# Side-chain preferences of a minibinder against a C-type lysozyme inhibitor domain

A tryptophan lying on a β-strand marked the binding site on the target, a C-type lysozyme inhibitor domain-containing protein from Rhodobacterales. An arginine, a lysine and a loop of small residues lay nearby. Mutants of a 93-residue minibinder were examined against this surface, each made from and compared with the incumbent, meaning the best design up to that point. Every structure and every effect on binding was computed, and none was measured.

Target sequence: MRSKDLVLSAGLVLCAGVAMADEMPQMTPAPEVFHYVCDRGVGIDAVYTGTDDAPAAVIYAEGRLISMSQAVSASGARYAEAAGASGYEWWTKGDTATLSYFDANYGESVTLFAFCNVAE

Starting binder sequence: PPKSRYPYSEEEANELDSEVYYIIADVVDNADDYDSFDDLLDEILYRIRYDVGLEDEDAYYIIQDVAHFLQLDPDADPDVLRAANALLRRLLQ

Here is the predicted structure of the unmutated complex.
Amino acid sequence: MRSKDLVLSAGLVLCAGVAMADEMPQMTPAPEVFHYVCDRGVGIDAVYTGTDDAPAAVIYAEGRLISMSQAVSASGARYAEAAGASGYEWWTKGDTATLSYFDANYGESVTLFAFCNVAE
Amino acid sequence: PPKSRYPYSEEEANELDSEVYYIIADVVDNADDYDSFDDLLDEILYRIRYDVGLEDEDAYYIIQDVAHFLQLDPDADPDVLRAANALLRRLLQ
Repeated sequence: MRSKDLVLSAGLVLCAGVAMADEMPQMTPAPEVFHYVCDRGVGIDAVYTGTDDAPAAVIYAEGRLISMSQAVSASGARYAEAAGASGYEWWTKGDTATLSYFDANYGESVTLFAFCNVAE
Repeated sequence: PPKSRYPYSEEEANELDSEVYYIIADVVDNADDYDSFDDLLDEILYRIRYDVGLEDEDAYYIIQDVAHFLQLDPDADPDVLRAANALLRRLLQ
């Protein structure tokens, strides 16, 4: 009832109250890295980034980082290095993915590494 | 990995993939009924538009899905994949 009496009683051990407010720092988690193992034992690493309205991916493949934007696809998630031009494509479906190269002159992709699966 | 960003649900896309695949495969299986490869492709696009109800823009992305699956399937009929790729080229022009 009387807050004054509680304050007087708490005068013995109050240092713990503020120290008990060890709240988590407000920081953005580091992006998750997905490690894929493809056919022929090839490893490809991927980080999925961007925003919900403009998803993106950066993959490490063929000795370089490849920066890509999500393109329209009927299923899965297709990431392309260049819109309307030749470039790498990374197409994910669940825990599987394929690395291809899109040839804009023919409107076709050539598969480079297939059956990429997220490794534990 | 992130989910697809497209106008169809995964279930709808899977159904459309199957319908379009079946049309391509059926027309290819009866290729002798057509005077040219262009006539064969015309029949496929006609069925996709009027039997499935897909406009060319949406048909492009479903055929792209189908071609992707065929490229990964070692038992796939190469003539079906060739037709799918030819449809993609035509729709880009």

In the starting model, binder helix 3 lay across target Trp91, Arg78 and Lys93, and helix 4 reached target Glu108. The binder's N-terminal loop and helix 1 met the target loop running from Val72 to Gly76.

## The N-terminal segment and the end of helix 4

The predicted consequence of mutating proline 1 to aspartate together with lysine 3 to serine was much weaker binding. In the binder's N-terminal loop, Pro1 had rested against target Thr92 and Gly94, while Lys3 had grazed target Gln70, Gly76 and Ala77. The mutant could not be placed reliably on the target, so its contacts were unknown. Lost proline packing or a more negative terminus may have been responsible, but neither mutation was isolated, and the starting design was kept.

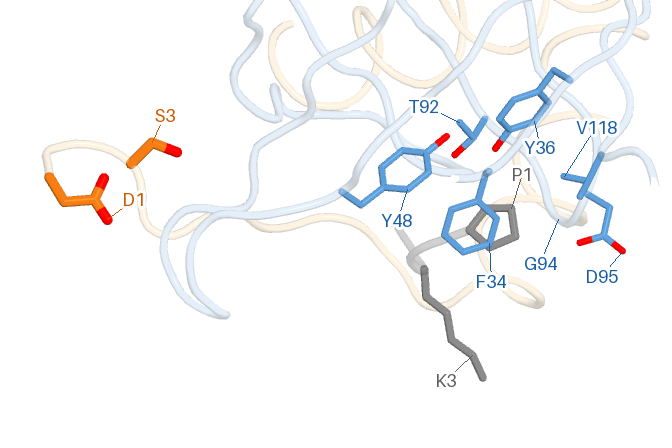
Proline 1 to aspartate and lysine 3 to serine, overlaid on the earlier pose near target Thr92, Gly94 and Asp95, with old side chains gray, new ones orange and target residues blue. Here and below, any dashes link polar atoms that lie close in one sampled model; a bond that most other predictions lack is treated as absent in the text.

With the mutation of leucine 92 to arginine included, the binder was predicted to outbind the incumbent. The leucine, on helix 4, had made no lasting contact, whereas the arginine lay against target Phe102. Its length and flat guanidinium group suit an aromatic neighbor, which may have outweighed the loss of a backbone hydrogen bond between binder Ser4 and target Gly76. This mutant became the incumbent.

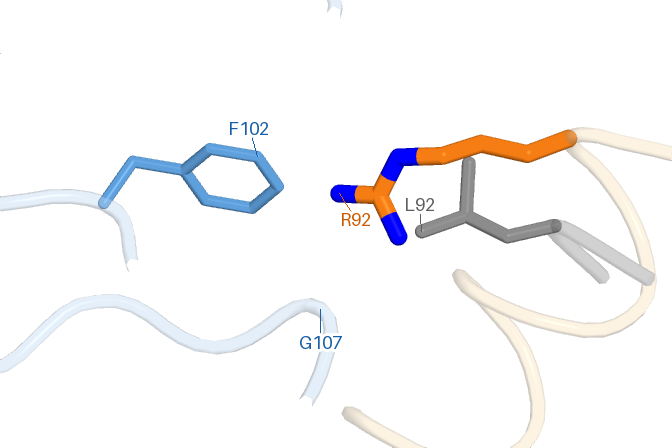
Leucine 92 to arginine, with target Phe102 and Gly107.

Under the mutation of alanine 13 to aspartate, modelled binding was far worse. The alanine, on helix 1, had lightly touched target Ala74, and the mutant yielded no trustworthy pose. A carboxylate probably fitted poorly so close to a nonpolar methyl group. Alanine was retained.

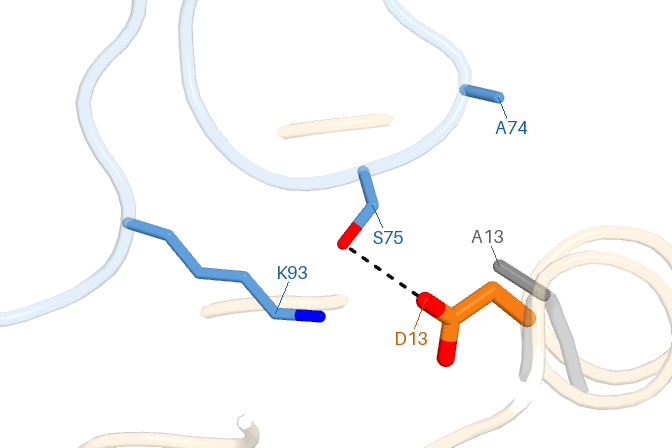
Alanine 13 to aspartate, with target Ala74, Ser75 and Lys93.

Tyrosine 6 to phenylalanine: predicted binding improved greatly over the incumbent. Either ring at this loop position packed against target Ala74, and binder Tyr61 gained a contact with the same alanine. Removing the hydroxyl may have lowered the cost of burying the ring, although the contacts changed little for so large an effect. The mutation was carried forward.

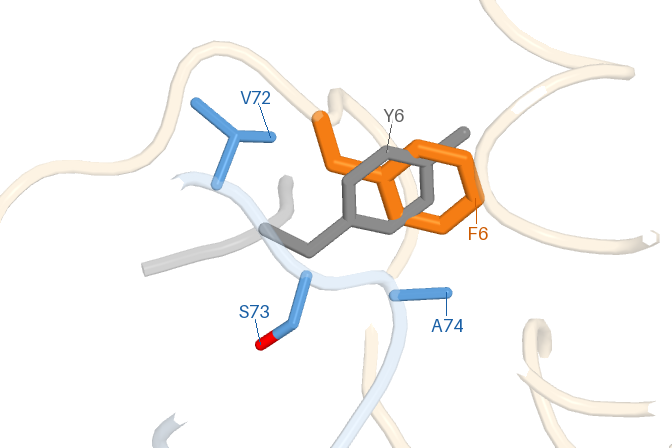
Tyrosine 6 to phenylalanine, with target Val72, Ser73 and Ala74.

## Contacts along the target's strands

Mutating aspartate 65 to tyrosine resulted in sharply weakened binding in the prediction. From helix 3, the aspartate had formed a hydrogen bond with target Ser75 and a salt bridge with target Lys93. No dependable pose emerged for the mutant, but a bulky, neutral ring could not have supplied that charge pairing. The incumbent stood.

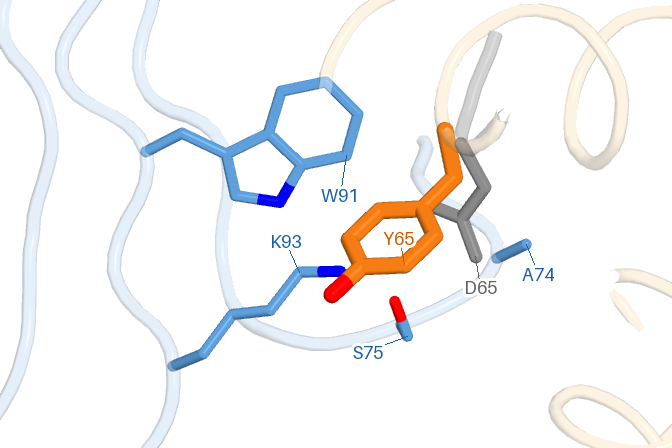
Aspartate 65 to tyrosine, overlaid on the earlier pose, with target Ser75, Trp91 and Lys93.

Carrying both proline 2 to methionine and asparagine 85 to histidine, the binder was expected to underperform the incumbent. Pro2 had packed against target Pro55 and Gln70, but methionine found no stable partner. On helix 4, histidine touched target Glu108 as asparagine had. Binder Asn14 gained a hydrogen bond to target Lys93, while binder Asp65 lost its salt bridge to that lysine and binder Arg92 its hydrogen bond to the backbone of target Gly107. The cost could not be assigned to either mutation, and both were dropped.

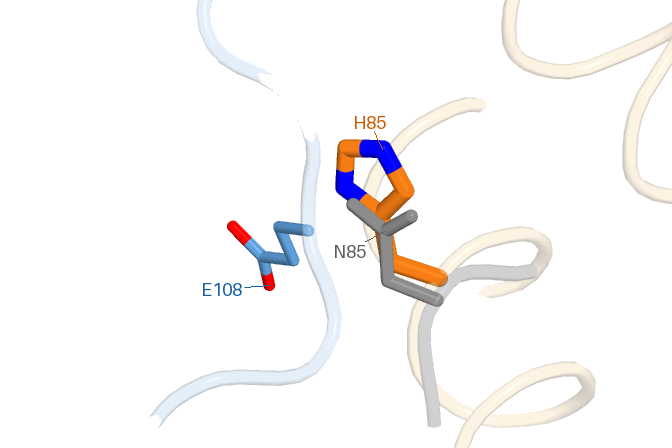
Asparagine 85 to histidine, with target Glu108.

Under the mutation of glutamine 71 to tyrosine, computed binding was much worse. The glutamine, on helix 3, had hydrogen-bonded to the backbone of target Ser109, whereas the tyrosine leaned on target Thr111. Binder Tyr61 also left target Ala74, and the salt bridge from binder Asp65 to target Lys93 disappeared. The new packing seemed a poor exchange for these interactions, and glutamine stayed.

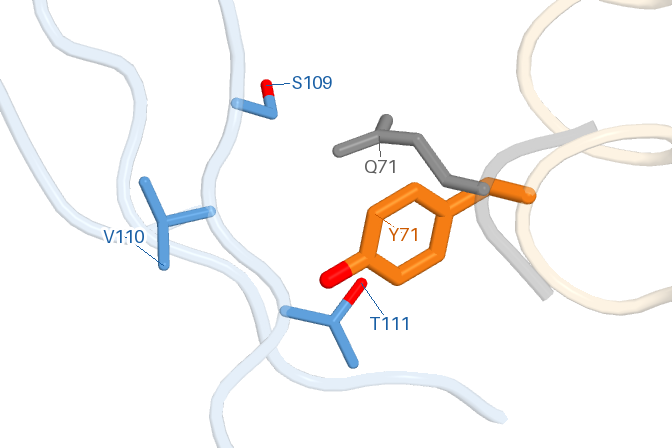
Glutamine 71 to tyrosine, with target Ser109, Val110 and Thr111.

Asparagine 14 to glutamine with phenylalanine 69 to aspartate: modelled binding improved over the incumbent. Position 14, on helix 1, made no persistent contact in either form. On helix 3, Phe69 had packed against target Lys93, and the aspartate formed a salt bridge with it instead. Charge complementarity was the likelier explanation, though neither mutation was tested alone. Both entered the incumbent.

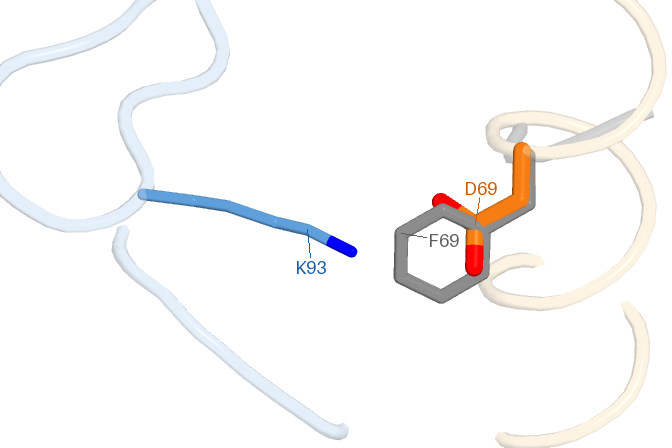
Phenylalanine 69 to aspartate, with target Lys93.

## The N-terminal loop and the face of helix 3

The mutation of lysine 3 to arginine preserved predicted binding. The lysine had no regular partner in this incumbent, and the arginine only brushed target Val72. Exchanging positive side chains at the fringe of the interface apparently mattered little, and the mutation was not adopted.

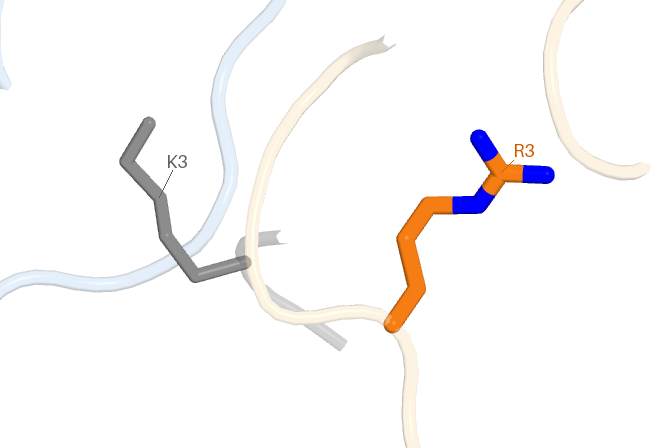
Lysine 3 to arginine, with the old binder overlaid on the new pose and no target residue close enough to draw.

With proline 2 mutated to asparagine, the binder was predicted to track the incumbent closely. A glancing contact with target Val72 gave way to equally faint ones with target Gln70 and Ala71, suggesting that this loop position now contributed little. Binder Gln71 gained a hydrogen bond to target Thr111 without evident benefit. Proline remained.

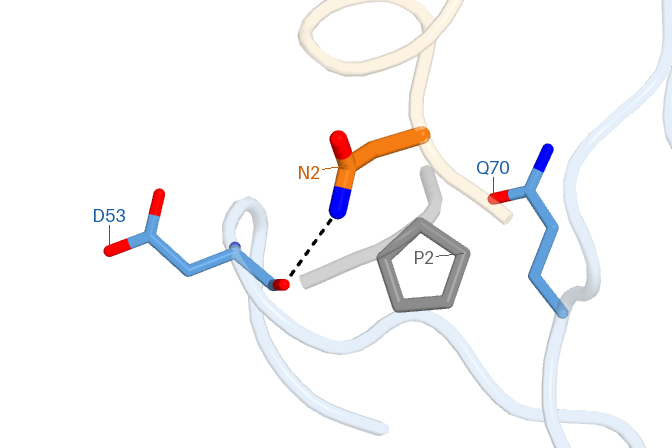
Proline 2 to asparagine, with the old binder overlaid on the new pose near target Asp53 and Gln70.

Under the mutation of histidine 68 to phenylalanine, computed binding was essentially unaffected. Both rings reached from helix 3 to target Trp91 and Thr98. The phenylalanine also touched target Lys93, and binder Gln71 again gained a hydrogen bond to target Thr111. A flat ring appeared sufficient here, with or without the polar nitrogens of histidine. The incumbent was unchanged.

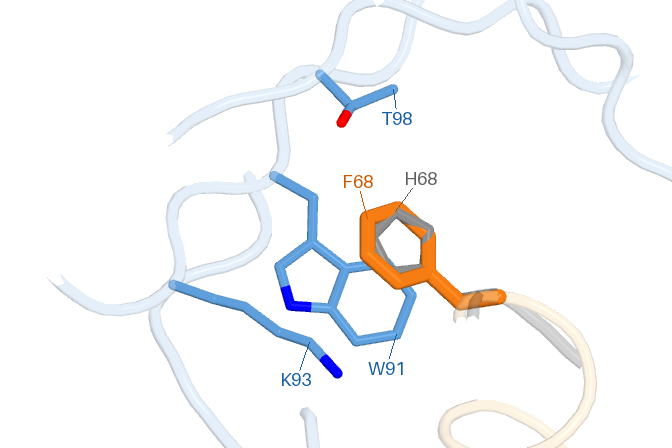
Histidine 68 to phenylalanine, with target Trp91, Lys93 and Thr98.

Isoleucine 62 to histidine: predicted binding deteriorated severely against the incumbent. The isoleucine, on helix 3, had scarcely reached target Ala74, whereas histidine packed against it and the binder shifted. Binder Arg5 picked up target Pro55 and Gln70, and binder Asp65 met Ala74, but binder Ala13 and Arg89 lost their packing against target Ala74 and Gly107, respectively. The polar ring may have pushed the binder into a poorer fit, and it was rejected.

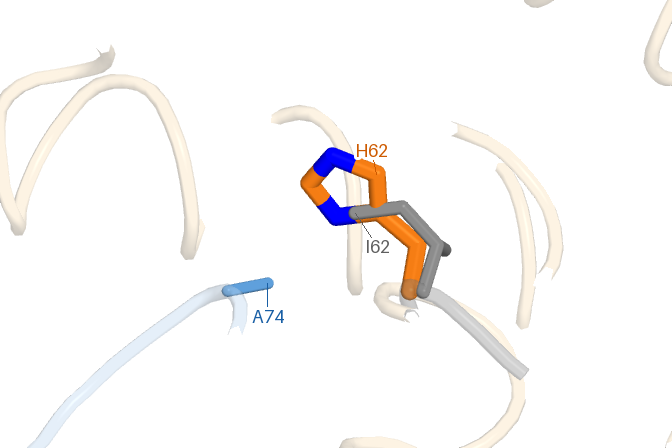
Isoleucine 62 to histidine, with target Ala74.

The computed consequence of mutating tyrosine 61 to methionine was greatly weakened binding. Both side chains extended from helix 3 to target Val72, and binder Asp65 gained packing against target Ala74, so the contacts did not explain the loss. A rigid ring may have covered this target loop better than a flexible chain could. Tyrosine was kept.

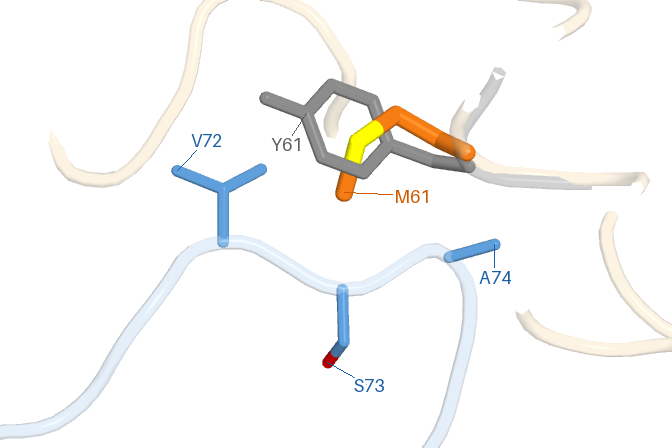
Tyrosine 61 to methionine, with target Val72, Ser73 and Ala74.

With the mutation of lysine 3 to glycine included, the binder was expected to outbind the incumbent. Neither residue engaged the target consistently, which left the gain unexplained by contacts. Glycine may have allowed the loop a backbone shape less accessible to lysine, arginine or serine. This mutant became the incumbent.

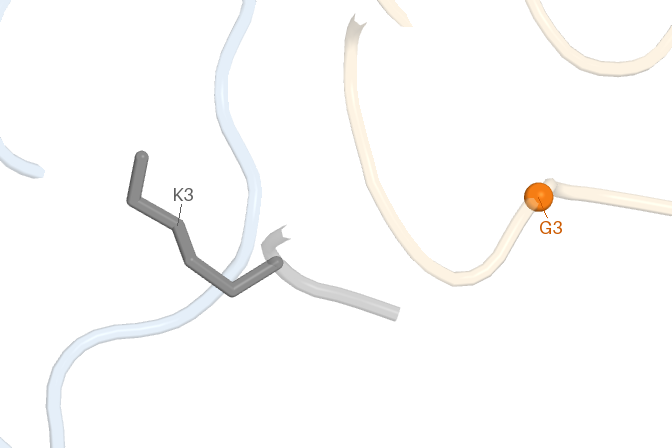
Lysine 3 to glycine, with the old binder overlaid on the new pose and no target residue near enough to be shown.

## Around target Arg78, Trp91 and Ser75

Under the mutation of glutamine 64 to phenylalanine, predicted binding was far worse. The glutamine, on helix 3, had packed against target Arg78 and Trp91 while hydrogen-bonding to the arginine. Phenylalanine kept the packing and reached target Phe102, but could not form the hydrogen bond. The pose moved: binder Asp65 met target Ala74, binder Arg89 traded target Gly107 for Tyr106, and binder Arg92 lost its hydrogen bond to the Gly107 backbone. Extra nonpolar contact apparently did not compensate, and the mutant was set aside.

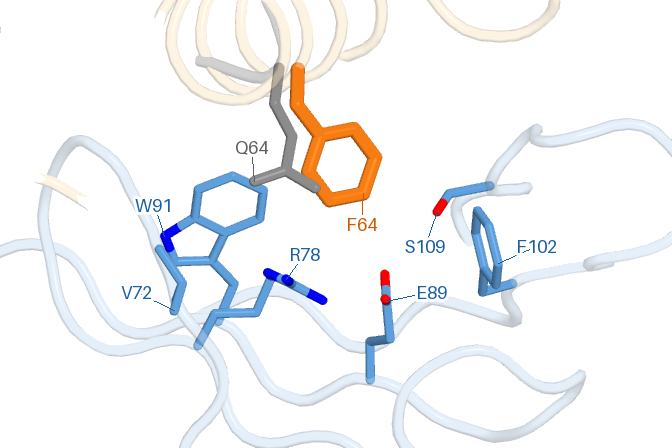
Glutamine 64 to phenylalanine, with target Arg78, Trp91 and Phe102.

Glutamine 64 to valine: modelled binding deteriorated steeply against the incumbent. Valine still touched target Trp91 but lost all contact with target Arg78, and binder Tyr61 came away from target Ala74. Since both small and large nonpolar residues fared badly, the glutamine's polar tip probably mattered. Glutamine was retained.

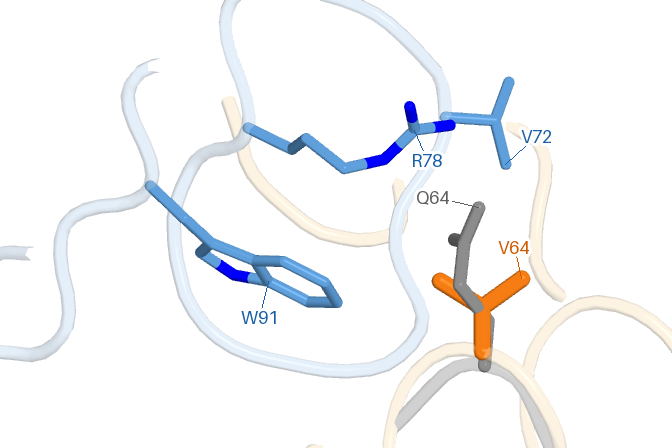
Glutamine 64 to valine, with target Val72, Arg78 and Trp91.

Mutating aspartate 65 to tyrosine, this time in a binder carrying Asp69, again led to much weaker predicted binding. The ring lay against target Ser75 and Trp91 and hydrogen-bonded to target Lys93, replacing the aspartate's hydrogen bond to Ser75 and salt bridge to Lys93. Binder Glu10 gained a hydrogen bond to that serine, but binder Asp69 lost its own salt bridge, and binder Ala13 and Tyr61 parted from target Ala74. Leaving the lysine without its acidic partners plausibly explained much of the decline. Aspartate stayed.

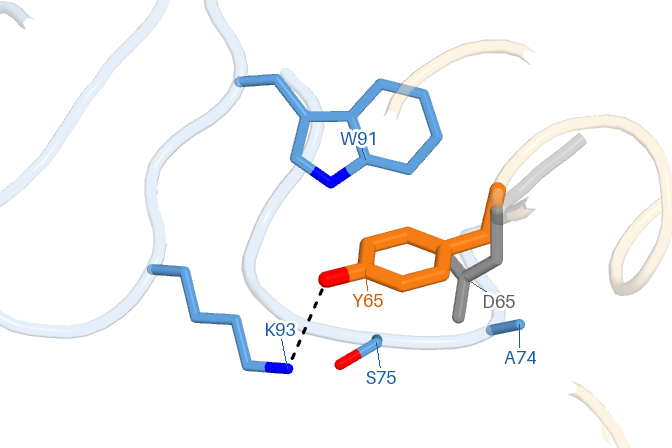
Aspartate 65 to tyrosine, with target Ala74, Ser75, Trp91 and Lys93.

With glutamine 64 mutated to tyrosine, the binder was predicted to underperform the incumbent. Tyrosine maintained the packing against target Arg78 and Trp91, but hydrogen-bonded to target Glu89 and Ser109 instead of the arginine. Target Ala74 gained contact with binder Asp65 and lost it with binder Tyr61. The hydroxyl's new bonds may explain why the penalty was milder than for phenylalanine or valine. The incumbent stood.

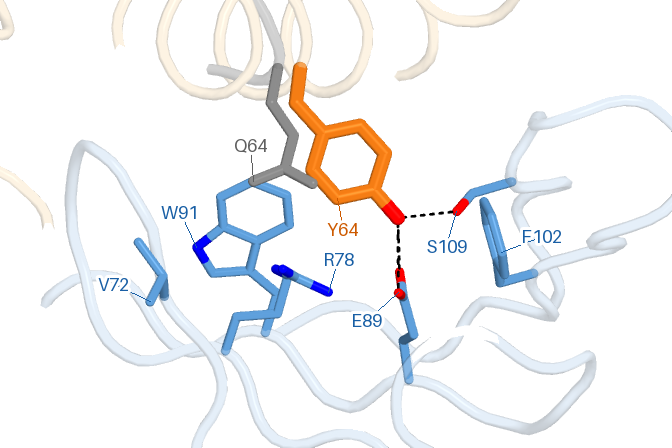
Glutamine 64 to tyrosine, with target Arg78, Glu89, Trp91 and Ser109.

Under the mutation of glutamate 10 to aspartate, computed binding was worse. From helix 1, the glutamate had rested on target Ser75 and hydrogen-bonded to the backbone of target Gly76. Aspartate sustained neither contact, and binder Tyr61 lost its packing against target Ala74. With the charge unchanged, shorter reach was the probable cause, and glutamate was kept.

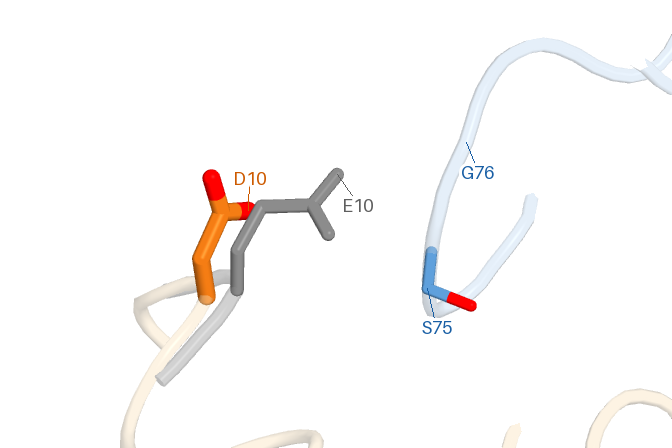
Glutamate 10 to aspartate, with target Ser75 and Gly76.

## The interface as a whole

The best design of the series combined lysine 3 to glycine, tyrosine 6 to phenylalanine, asparagine 14 to glutamine, phenylalanine 69 to aspartate and leucine 92 to arginine. It was predicted to bind far better than the starting design, and its interface was modelled with confidence.

Final binder sequence: PPGSRFPYSEEEAQELDSEVYYIIADVVDNADDYDSFDDLLDEILYRIRYDVGLEDEDAYYIIQDVAHDLQLDPDADPDVLRAANALLRRLRQ

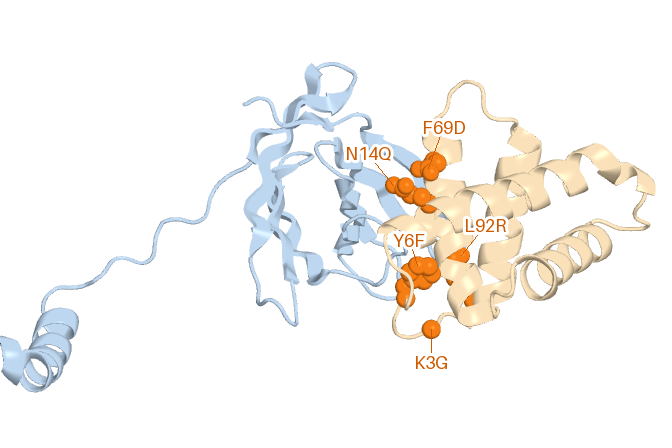
The whole final complex, with the target pale blue, the binder pale orange and side chains that differ from the start shown as orange spheres.

The predictions favored a helix 3 that matched the polar groups around target Trp91. This meant glutamine at binder position 64 for target Arg78, aspartate at 65 and probably also at 69 for target Lys93, and glutamine at 71 for the backbone of target Ser109. At binder position 68, histidine and phenylalanine served about equally against the tryptophan.

Along the target loop from Val72 to Gly76, the models preferred a binder with phenylalanine at 6, tyrosine at 61, a small alanine at 13 and a glutamate at 10 long enough to reach the backbone. On helix 4, they favored arginine at 92 against target Phe102 and Gly107, beside the salt bridge from binder Arg89 to target Glu108. Glycine was preferred at binder position 3 despite having no steady contact.

The predictions disfavored aromatic replacements at binder positions 64, 65 and 71, aspartate at 10 or 13, methionine at 61, histidine at 62 and valine at 64. On helix 3, added packing did not make up for the loss of a well-placed hydrogen bond or salt bridge.